Q: The target is an EfeO-type cupredoxin-like domain-containing protein from the Terrabacteria group, possibly just one domain of it.

Target sequence: MEETAENVAFTQTSLTAPAGQGFAIQFANKDSGTQHNIEIKKPDGSDAFKGEIFAGPGERTYSVPPLAAGTYPFVCTVHPTSMMGTLTVK

Starting nanobody, numbered sequentially: QVQLQESGGGLVQAGGSLRLSCAASGSDVSTRVVTWYRQAPGKQREWVATMNFRGLSDYASSVEGRFTLSRDNAKNTVYLQMNSLKPEDTAVYYCNLLDGGVHYWGQGTQVTVSS

The predicted pose of the binder on its target:
Amino acid sequence: MEETAENVAFTQTSLTAPAGQGFAIQFANKDSGTQHNIEIKKPDGSDAFKGEIFAGPGERTYSVPPLAAGTYPFVCTVHPTSMMGTLTVK
Amino acid sequence: QVQLQESGGGLVQAGGSLRLSCAASGSDVSTRVVTWYRQAPGKQREWVATMNFRGLSDYASSVEGRFTLSRDNAKNTVYLQMNSLKPEDTAVYYCNLLDGGVHYWGQGTQVTVSS
């Protein structure tokens, strides 16, 4: 699946992944000189996955471990107010 | 045609305040990401603040607590309130709107902060 950071915002705020299977996120940071990542939280607020923070422009492939079915908020660790979305695992 | 018009720049003494405006046409600020950048002479353009499509904002650490984004949807305008201004805030400020994967830029407005 793909996600992009641009203008300190995620271009996709709804992602879907299969339950019980690891999956990859192809993350593109288009913000030159600005650090971004993807941090996925469990429904209870604890971390499920925290991707490497890196400055743009560039790309990273995040290997997310298998997750149980549910709704997982995701944010950029550096910009959690303007950069947020929801990962649906089913 | 998406167009942006910035205004509100000027000369102000350190400690003073300015409010920048970014008026948009051809796109709706209430459903788009609107971002302020600035560029000082001899420096690269730097991110200042972003308002996302839900109206939530983030700020560069250098301006957090001093600058505030707001919007007036009826006027299709985003504002950057700049308080406690410092000489290092001197720059041309640019508004950017992202619509359909395309960046639209204003012409910039000069902010000069004197000691």

A: Every effect on binding described here, like every structure, comes from computation rather than experiment.

Q: Does changing the nanobody's Thr35 to Ser, Arg54 to Lys and Asp58 to Pro improve predicted binding?

A: No, it makes predicted binding worse. Neither the starting design nor this CDR1 and CDR2 mutant docks convincingly, so contacts cannot explain the difference. The starting design remains the incumbent.

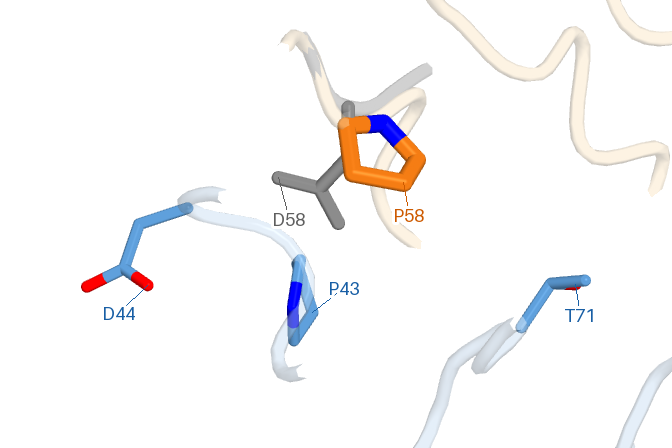
Asp58 to Pro near target Pro43, Asp44 and Thr71, with the old binder laid onto the new pose; old side chains are gray, new ones orange and target residues blue. The close-ups each come from a single predicted structure, whose polar contacts are dashed; a bond that most other predictions lack is treated as absent in the text.

Q: Would Arg32 to Tyr, Thr35 to Pro and Ser57 to Thr be considered affinity-maturing?

A: Yes, predicted affinity matures greatly, and a credible pose appears. In CDR1, Pro35 packs against target Asn7 and Val8, while Tyr32 makes no lasting contact. Thr57 in CDR2 only grazes target Thr81 and Ser82. Proline's compact ring may suit the loop it meets, but the credit belongs to the set. This mutant becomes the incumbent.

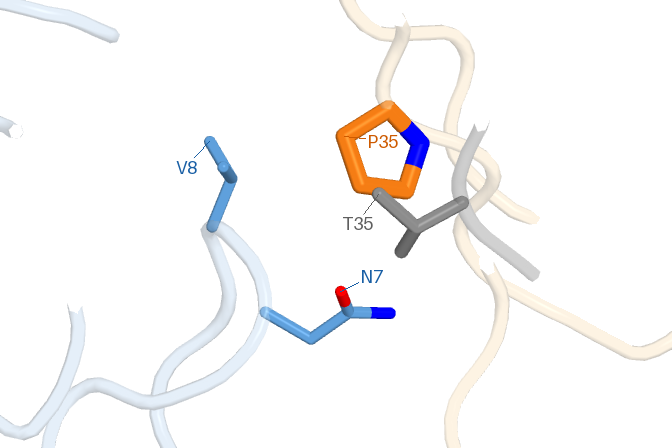
Thr35 to Pro, with target Asn7 and Val8.

Q: Should I expect Asp99 to Lys, Val102 to Ile and His103 to Lys to boost binding?

A: Yes, a boost is predicted. Of these CDR3 positions, 99 and 102 have no stable contact before or after. His103 hydrogen-bonds to target Glu6 and rests against Asn7, whereas Lys103 lies along Glu6 and forms a salt bridge with target Asp31. A long, positive side chain plausibly suits this acidic patch, though the substitutions are not separated here. All three carry forward.

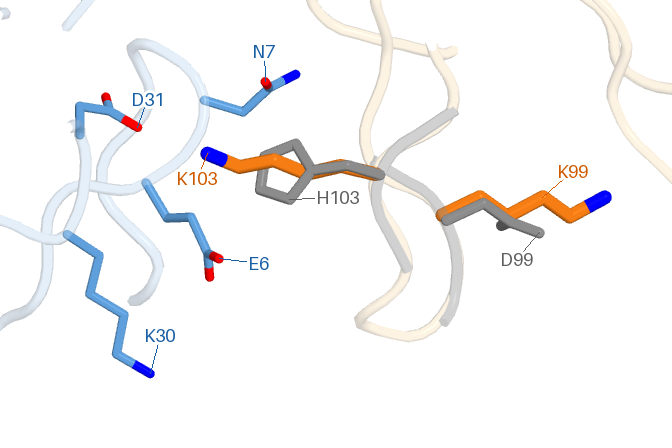
His103 to Lys and Asp99 to Lys, with target Glu6, Asn7, Lys30 and Asp31.

Q: Does Pro35 to Ile improve binding?

A: No, predicted binding is much worse. The incumbent's proline fits against target Asn7 and Val8, but with isoleucine no reliable pose emerges. Hydrophobicity alone seems insufficient, so the ring's shape or its restraint on the backbone may matter.

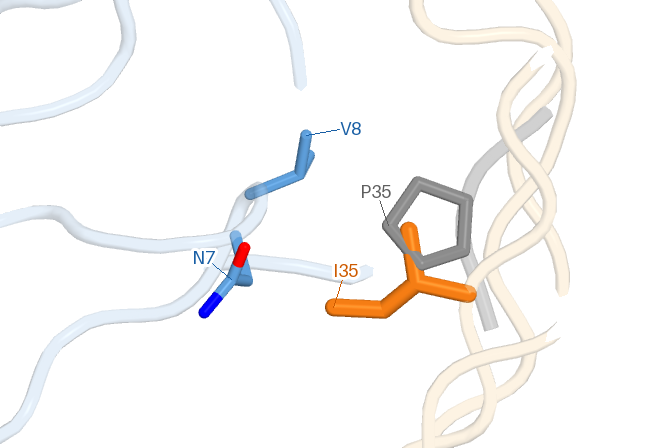
Pro35 to Ile, with target Asn7 and Val8.

Q: Would Asp58 to Pro, by itself, count as affinity-maturing?

A: No, it sharply erodes predicted affinity. In the incumbent, this CDR2 aspartate packs against target His79, Thr81 and Ser82, and hydrogen-bonds to both the backbone and side chains of Thr81 and Ser82. Proline has no carboxylate to accept those bonds, which may be why the mutant cannot be placed with confidence.

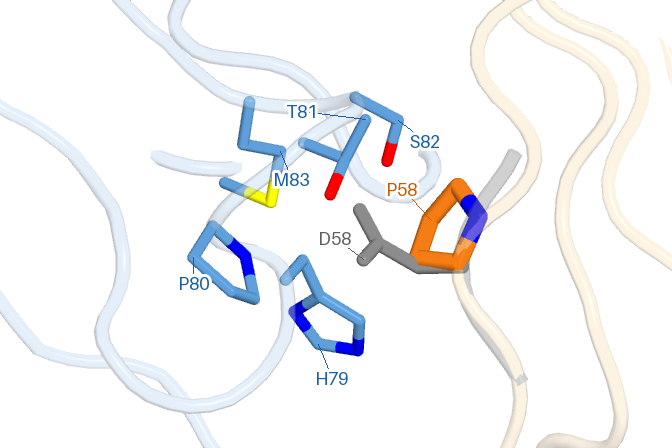
Asp58 to Pro, laid onto the incumbent's pose, with target residues His79 through Met83.

Q: Should I expect a boost from returning Lys103 to His?

A: No, expect a steep decline in modelled binding. Lysine packs on target Glu6 and pairs with Asp31, while histidine, shorter and mostly uncharged, leaves the pose uncertain. An earlier incumbent does dock with His103, so this shows lysine's value specifically alongside the nanobody's Lys99 and Ile102.

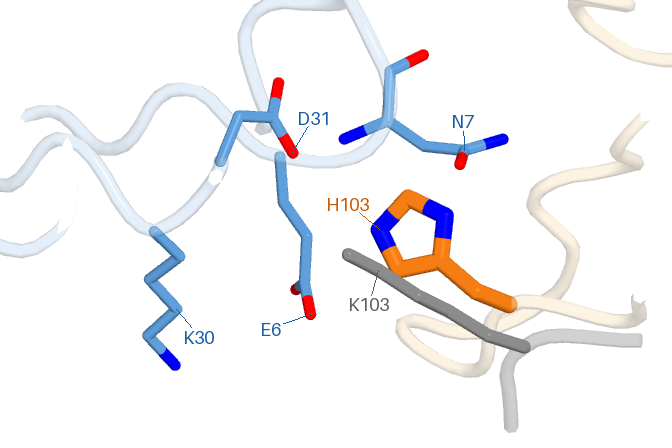
Lys103 to His, laid onto the incumbent's pose, with target Glu6, Asn7, Lys30 and Asp31.

Q: Does Asn96 to Arg improve binding?

A: No, it is predicted to make binding far worse. Asn96 in CDR3 hydrogen-bonds to target Asn7, and the mutant finds no dependable placement. Arginine can donate hydrogen bonds too, but it is probably too long to stand in for a small, neutral amide.

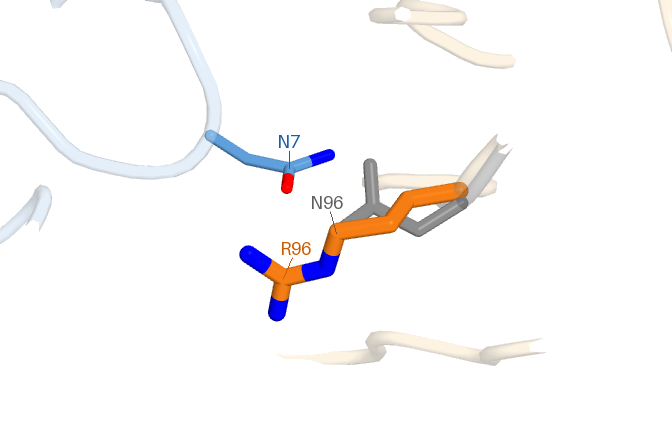
Asn96 to Arg, laid onto the incumbent's pose, with target Asn7.

Q: Would Val33 to Asp be considered an affinity-maturing change?

A: No, computed affinity erodes badly. Val33 in CDR1 only brushes target Asn7, Val8 and Ala9, yet with aspartate the docking becomes unreliable. Such light contact hardly explains the loss, although placing a charge beside nonpolar Val8 and Ala9 could be costly.

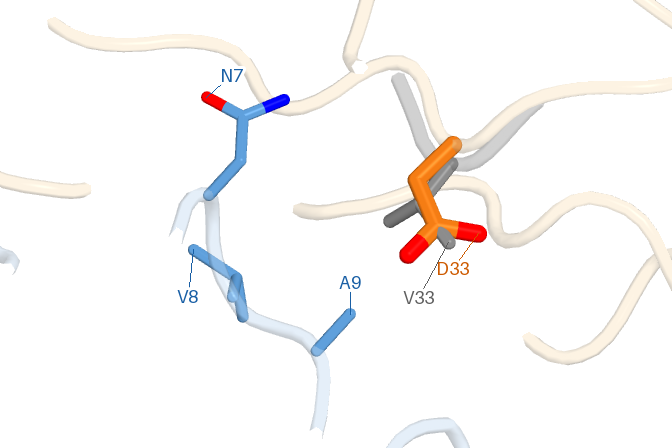
Val33 to Asp, laid onto the incumbent's pose, with target Asn7, Val8 and Ala9.

Q: Should I expect Thr50 to Tyr, Asp58 to Asn and Leu97 to Gly to boost binding?

A: No, expect a large predicted decline, with no clear pose. In the incumbent, Thr50 of CDR2 packs against target Val8, Asp58 bonds to target Thr81 and Ser82, and Leu97 of CDR3 skims target Asn7. Tyrosine may crowd the interface, asparagine removes a charge and glycine may loosen CDR3, but none can be singled out.

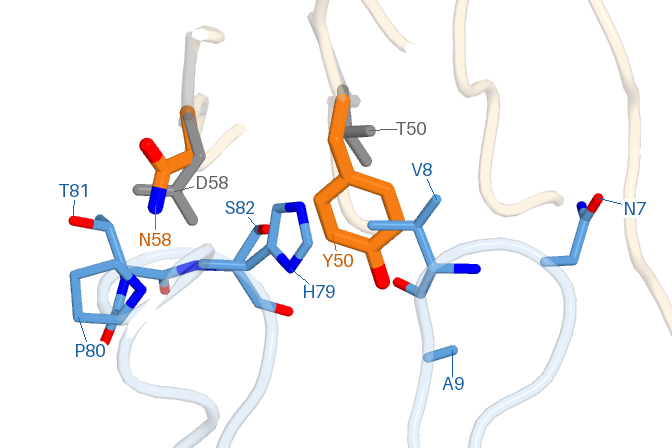
Asp58 to Asn and Thr50 to Tyr, laid onto the incumbent's pose, with target Asn7 through Ala9 and His79 through Ser82.

Q: Do Pro35 to Tyr, Asn96 to Asp and Leu97 to Asn improve binding?

A: No, predicted binding is much worse, and the mutant has no well-defined placement. All three original residues meet target Asn7: Pro35 by packing, Asn96 by a hydrogen bond and Leu97 only faintly. A bulky ring, a new charge and a lost hydrophobic side chain could each disturb that meeting point.

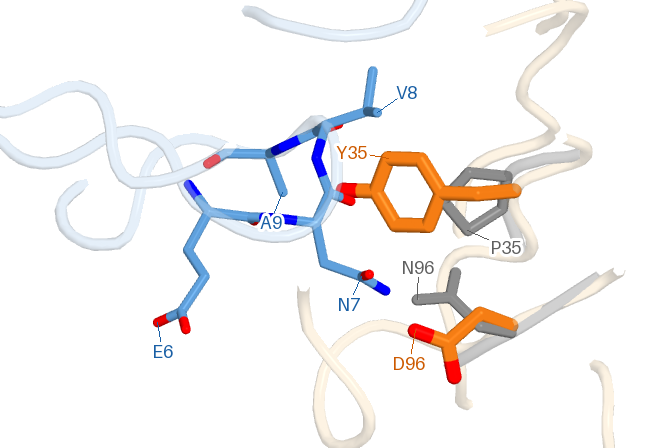
Pro35 to Tyr and Asn96 to Asp, laid onto the incumbent's pose, with target Glu6 through Ala9.

Q: Would Asn52 to Lys, Leu97 to Arg and Lys103 to Arg mature affinity?

A: No, they heavily erode modelled affinity, leaving no trustworthy pose. Asn52 in CDR2 normally hydrogen-bonds to the backbone of target Ser82, a close approach that lysine may be too long for. Arg97 puts a charge where leucine grazes target Asn7. Arg103 keeps the positive charge that pairs with target Asp31, and whether it would be tolerated alone is unknown.

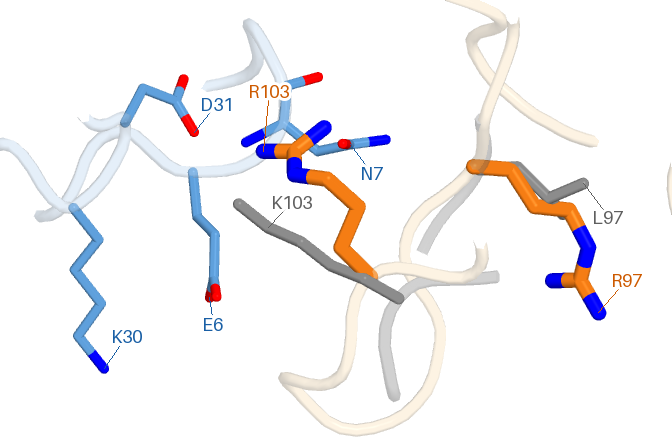
Lys103 to Arg and Leu97 to Arg, laid onto the incumbent's pose, with target Glu6, Asn7, Lys30 and Asp31.

Q: Should I expect a boost from Thr50 to Lys, Thr57 to Ser and Asn96 to Ser?

A: No, a large decline is predicted, and the docking is again unconvincing. Lysine brings length and charge to where Thr50 meets target Val8, and Ser96 may be too short to reach target Asn7. Thr57 has only a glancing contact with target Thr81, but its share of the loss cannot be separated.

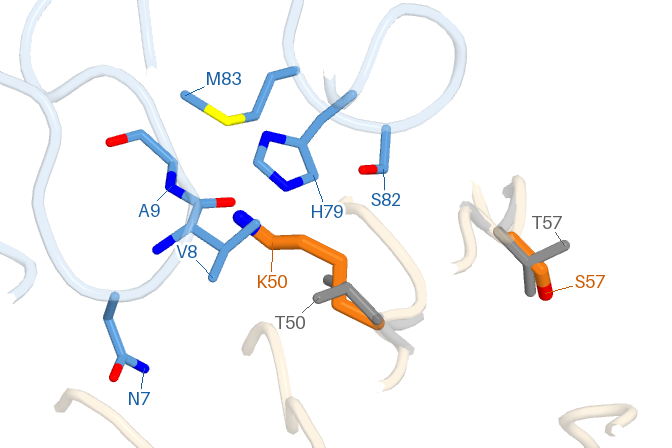
Thr50 to Lys and Thr57 to Ser, laid onto the incumbent's pose, with target Asn7 through Ala9, His79, Ser82 and Met83.

Q: Does Leu56 to Val improve binding?

A: No, predicted binding is far worse. Leu56 in CDR2 lies against target Thr81, and the valine mutant does not settle into a credible complex. Valine is also hydrophobic, but it is shorter and branches nearer the backbone, so it may lack the reach or alter the loop's shape.

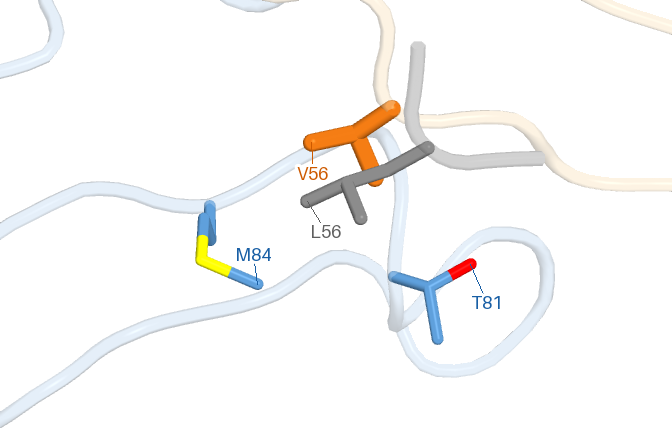
Leu56 to Val, with target Thr81 and Met84.

Q: Would Asp58 to Gly be considered affinity-maturing?

A: No, expected affinity erodes severely, and the pose becomes doubtful. Glycine offers no side chain to pack against target His79 or bond to Thr81 and Ser82. Since flexible glycine and rigid proline both fare poorly, the missing aspartate is the likeliest common cause.

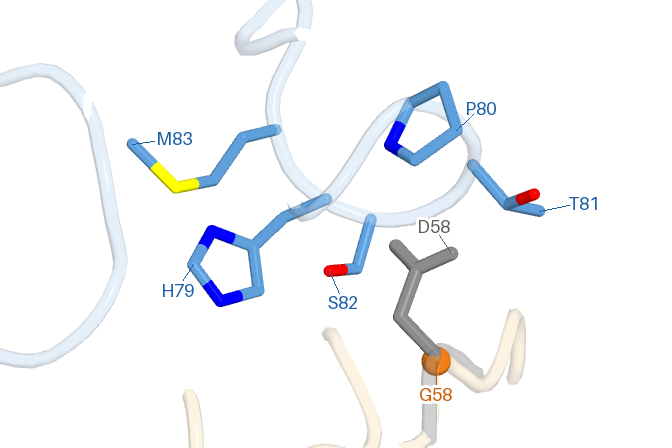
Asp58 to Gly, laid onto the incumbent's pose, with target residues His79 through Met83.

Q: Should I expect Thr50 to Lys, Asn52 to Glu and Leu97 to Ile to boost binding?

A: No, expect a steep fall in predicted binding, with no secure placement. Lys50 again sets a charge beside target Val8, and Glu52 replaces the amide that bonds to target Ser82 with a longer acid. Ile97 looks a mild change at a faint contact with target Asn7, though the individual effects remain unresolved.

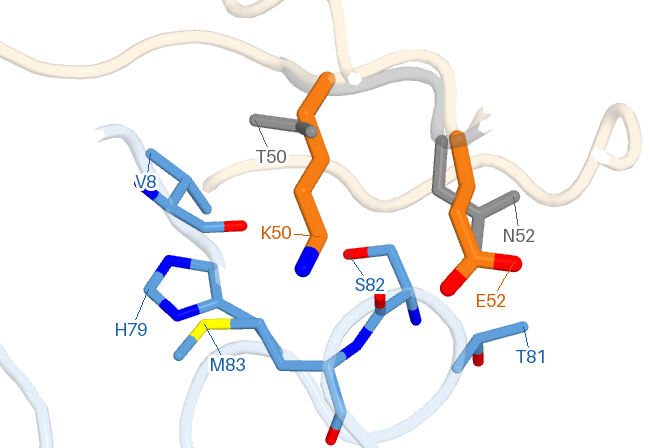
Thr50 to Lys and Asn52 to Glu, laid onto the incumbent's pose, with target Val8, His79, Thr81, Ser82 and Met83.

Q: Does Asn52 to Asp improve binding?

A: No, it makes predicted binding much worse. Asparagine packs on target Ser82 and hydrogen-bonds to its backbone, whereas aspartate keeps only a slight touch and loses the bond. The two are nearly the same size, which suggests that the amide's ability to donate a hydrogen bond, or its neutrality, is what counts.

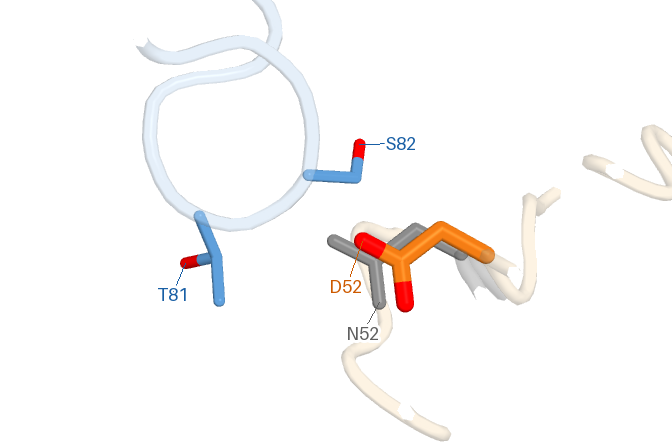
Asn52 to Asp, with target Thr81 and Ser82.

Q: Would Phe53 to Lys be considered an affinity-maturing change?

A: Yes, it matures predicted affinity. Neither phenylalanine nor lysine at this CDR2 position has a persistent contact with the target, so the contacts do not explain the gain. This mutant becomes the incumbent.

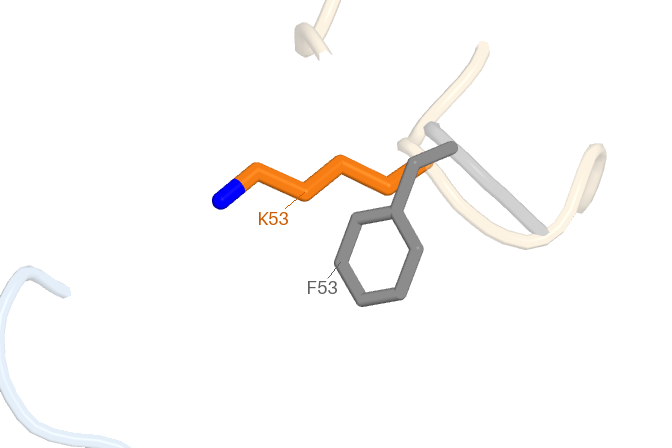
Phe53 to Lys, with no target residue close enough to be drawn.

Q: Which design is best overall?

A: This incumbent, which is predicted to bind far better than the start, with moderate confidence in its interface. It carries Arg32 to Tyr, Thr35 to Pro, Phe53 to Lys, Ser57 to Thr, Asp99 to Lys, Val102 to Ile and His103 to Lys.

Its sequence is: QVQLQESGGGLVQAGGSLRLSCAASGSDVSTYVVPWYRQAPGKQREWVATMNKRGLTDYASSVEGRFTLSRDNAKNTVYLQMNSLKPEDTAVYYCNLLKGGIKYWGQGTQVTVSS

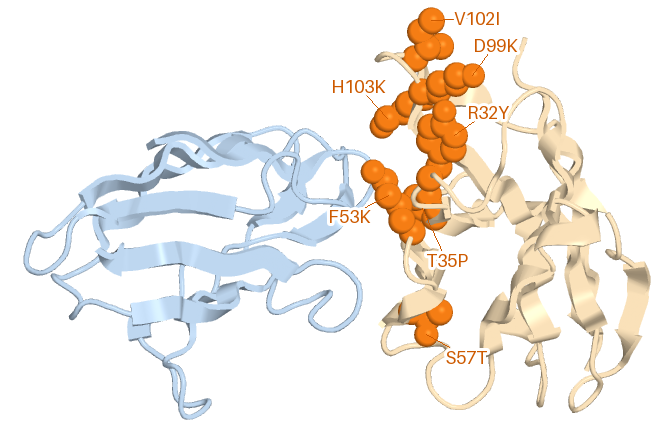
The whole final complex, with the target pale blue, the binder pale orange and side chains that differ from the start as orange spheres.

Q: What does this target want from a binder?

A: The predictions favor gripping two stretches of the target. Along target Glu6 through Ala9, they favor compact, uncharged nanobody side chains: Val33 against Ala9, Pro35 against Asn7 and Val8, Thr50 against Val8, and the Asn96 amide bonding to Asn7. The nanobody's Leu98 also packs on target Glu6 and Asn7, but is never varied.

On the target loop from His79 to Ser82, they favor the nanobody's Asp58 carboxylate bonding to Thr81 and Ser82, its Asn52 amide bonding to the Ser82 backbone, and its Leu56 reaching Thr81. Framework Trp47, also unvaried, rests against target His79.

Lysine is preferred at nanobody positions 53 and 103, although Lys53 makes no steady contact and the Lys103 salt bridge to target Asp31 is not among the final model's contacts. The predictions argue against replacing Pro35 or Asp58, shortening Leu56, or putting a charge at 33, 52 or 96. Bulk or charge at 50 also looks unfavorable, though that rests only on combined substitutions.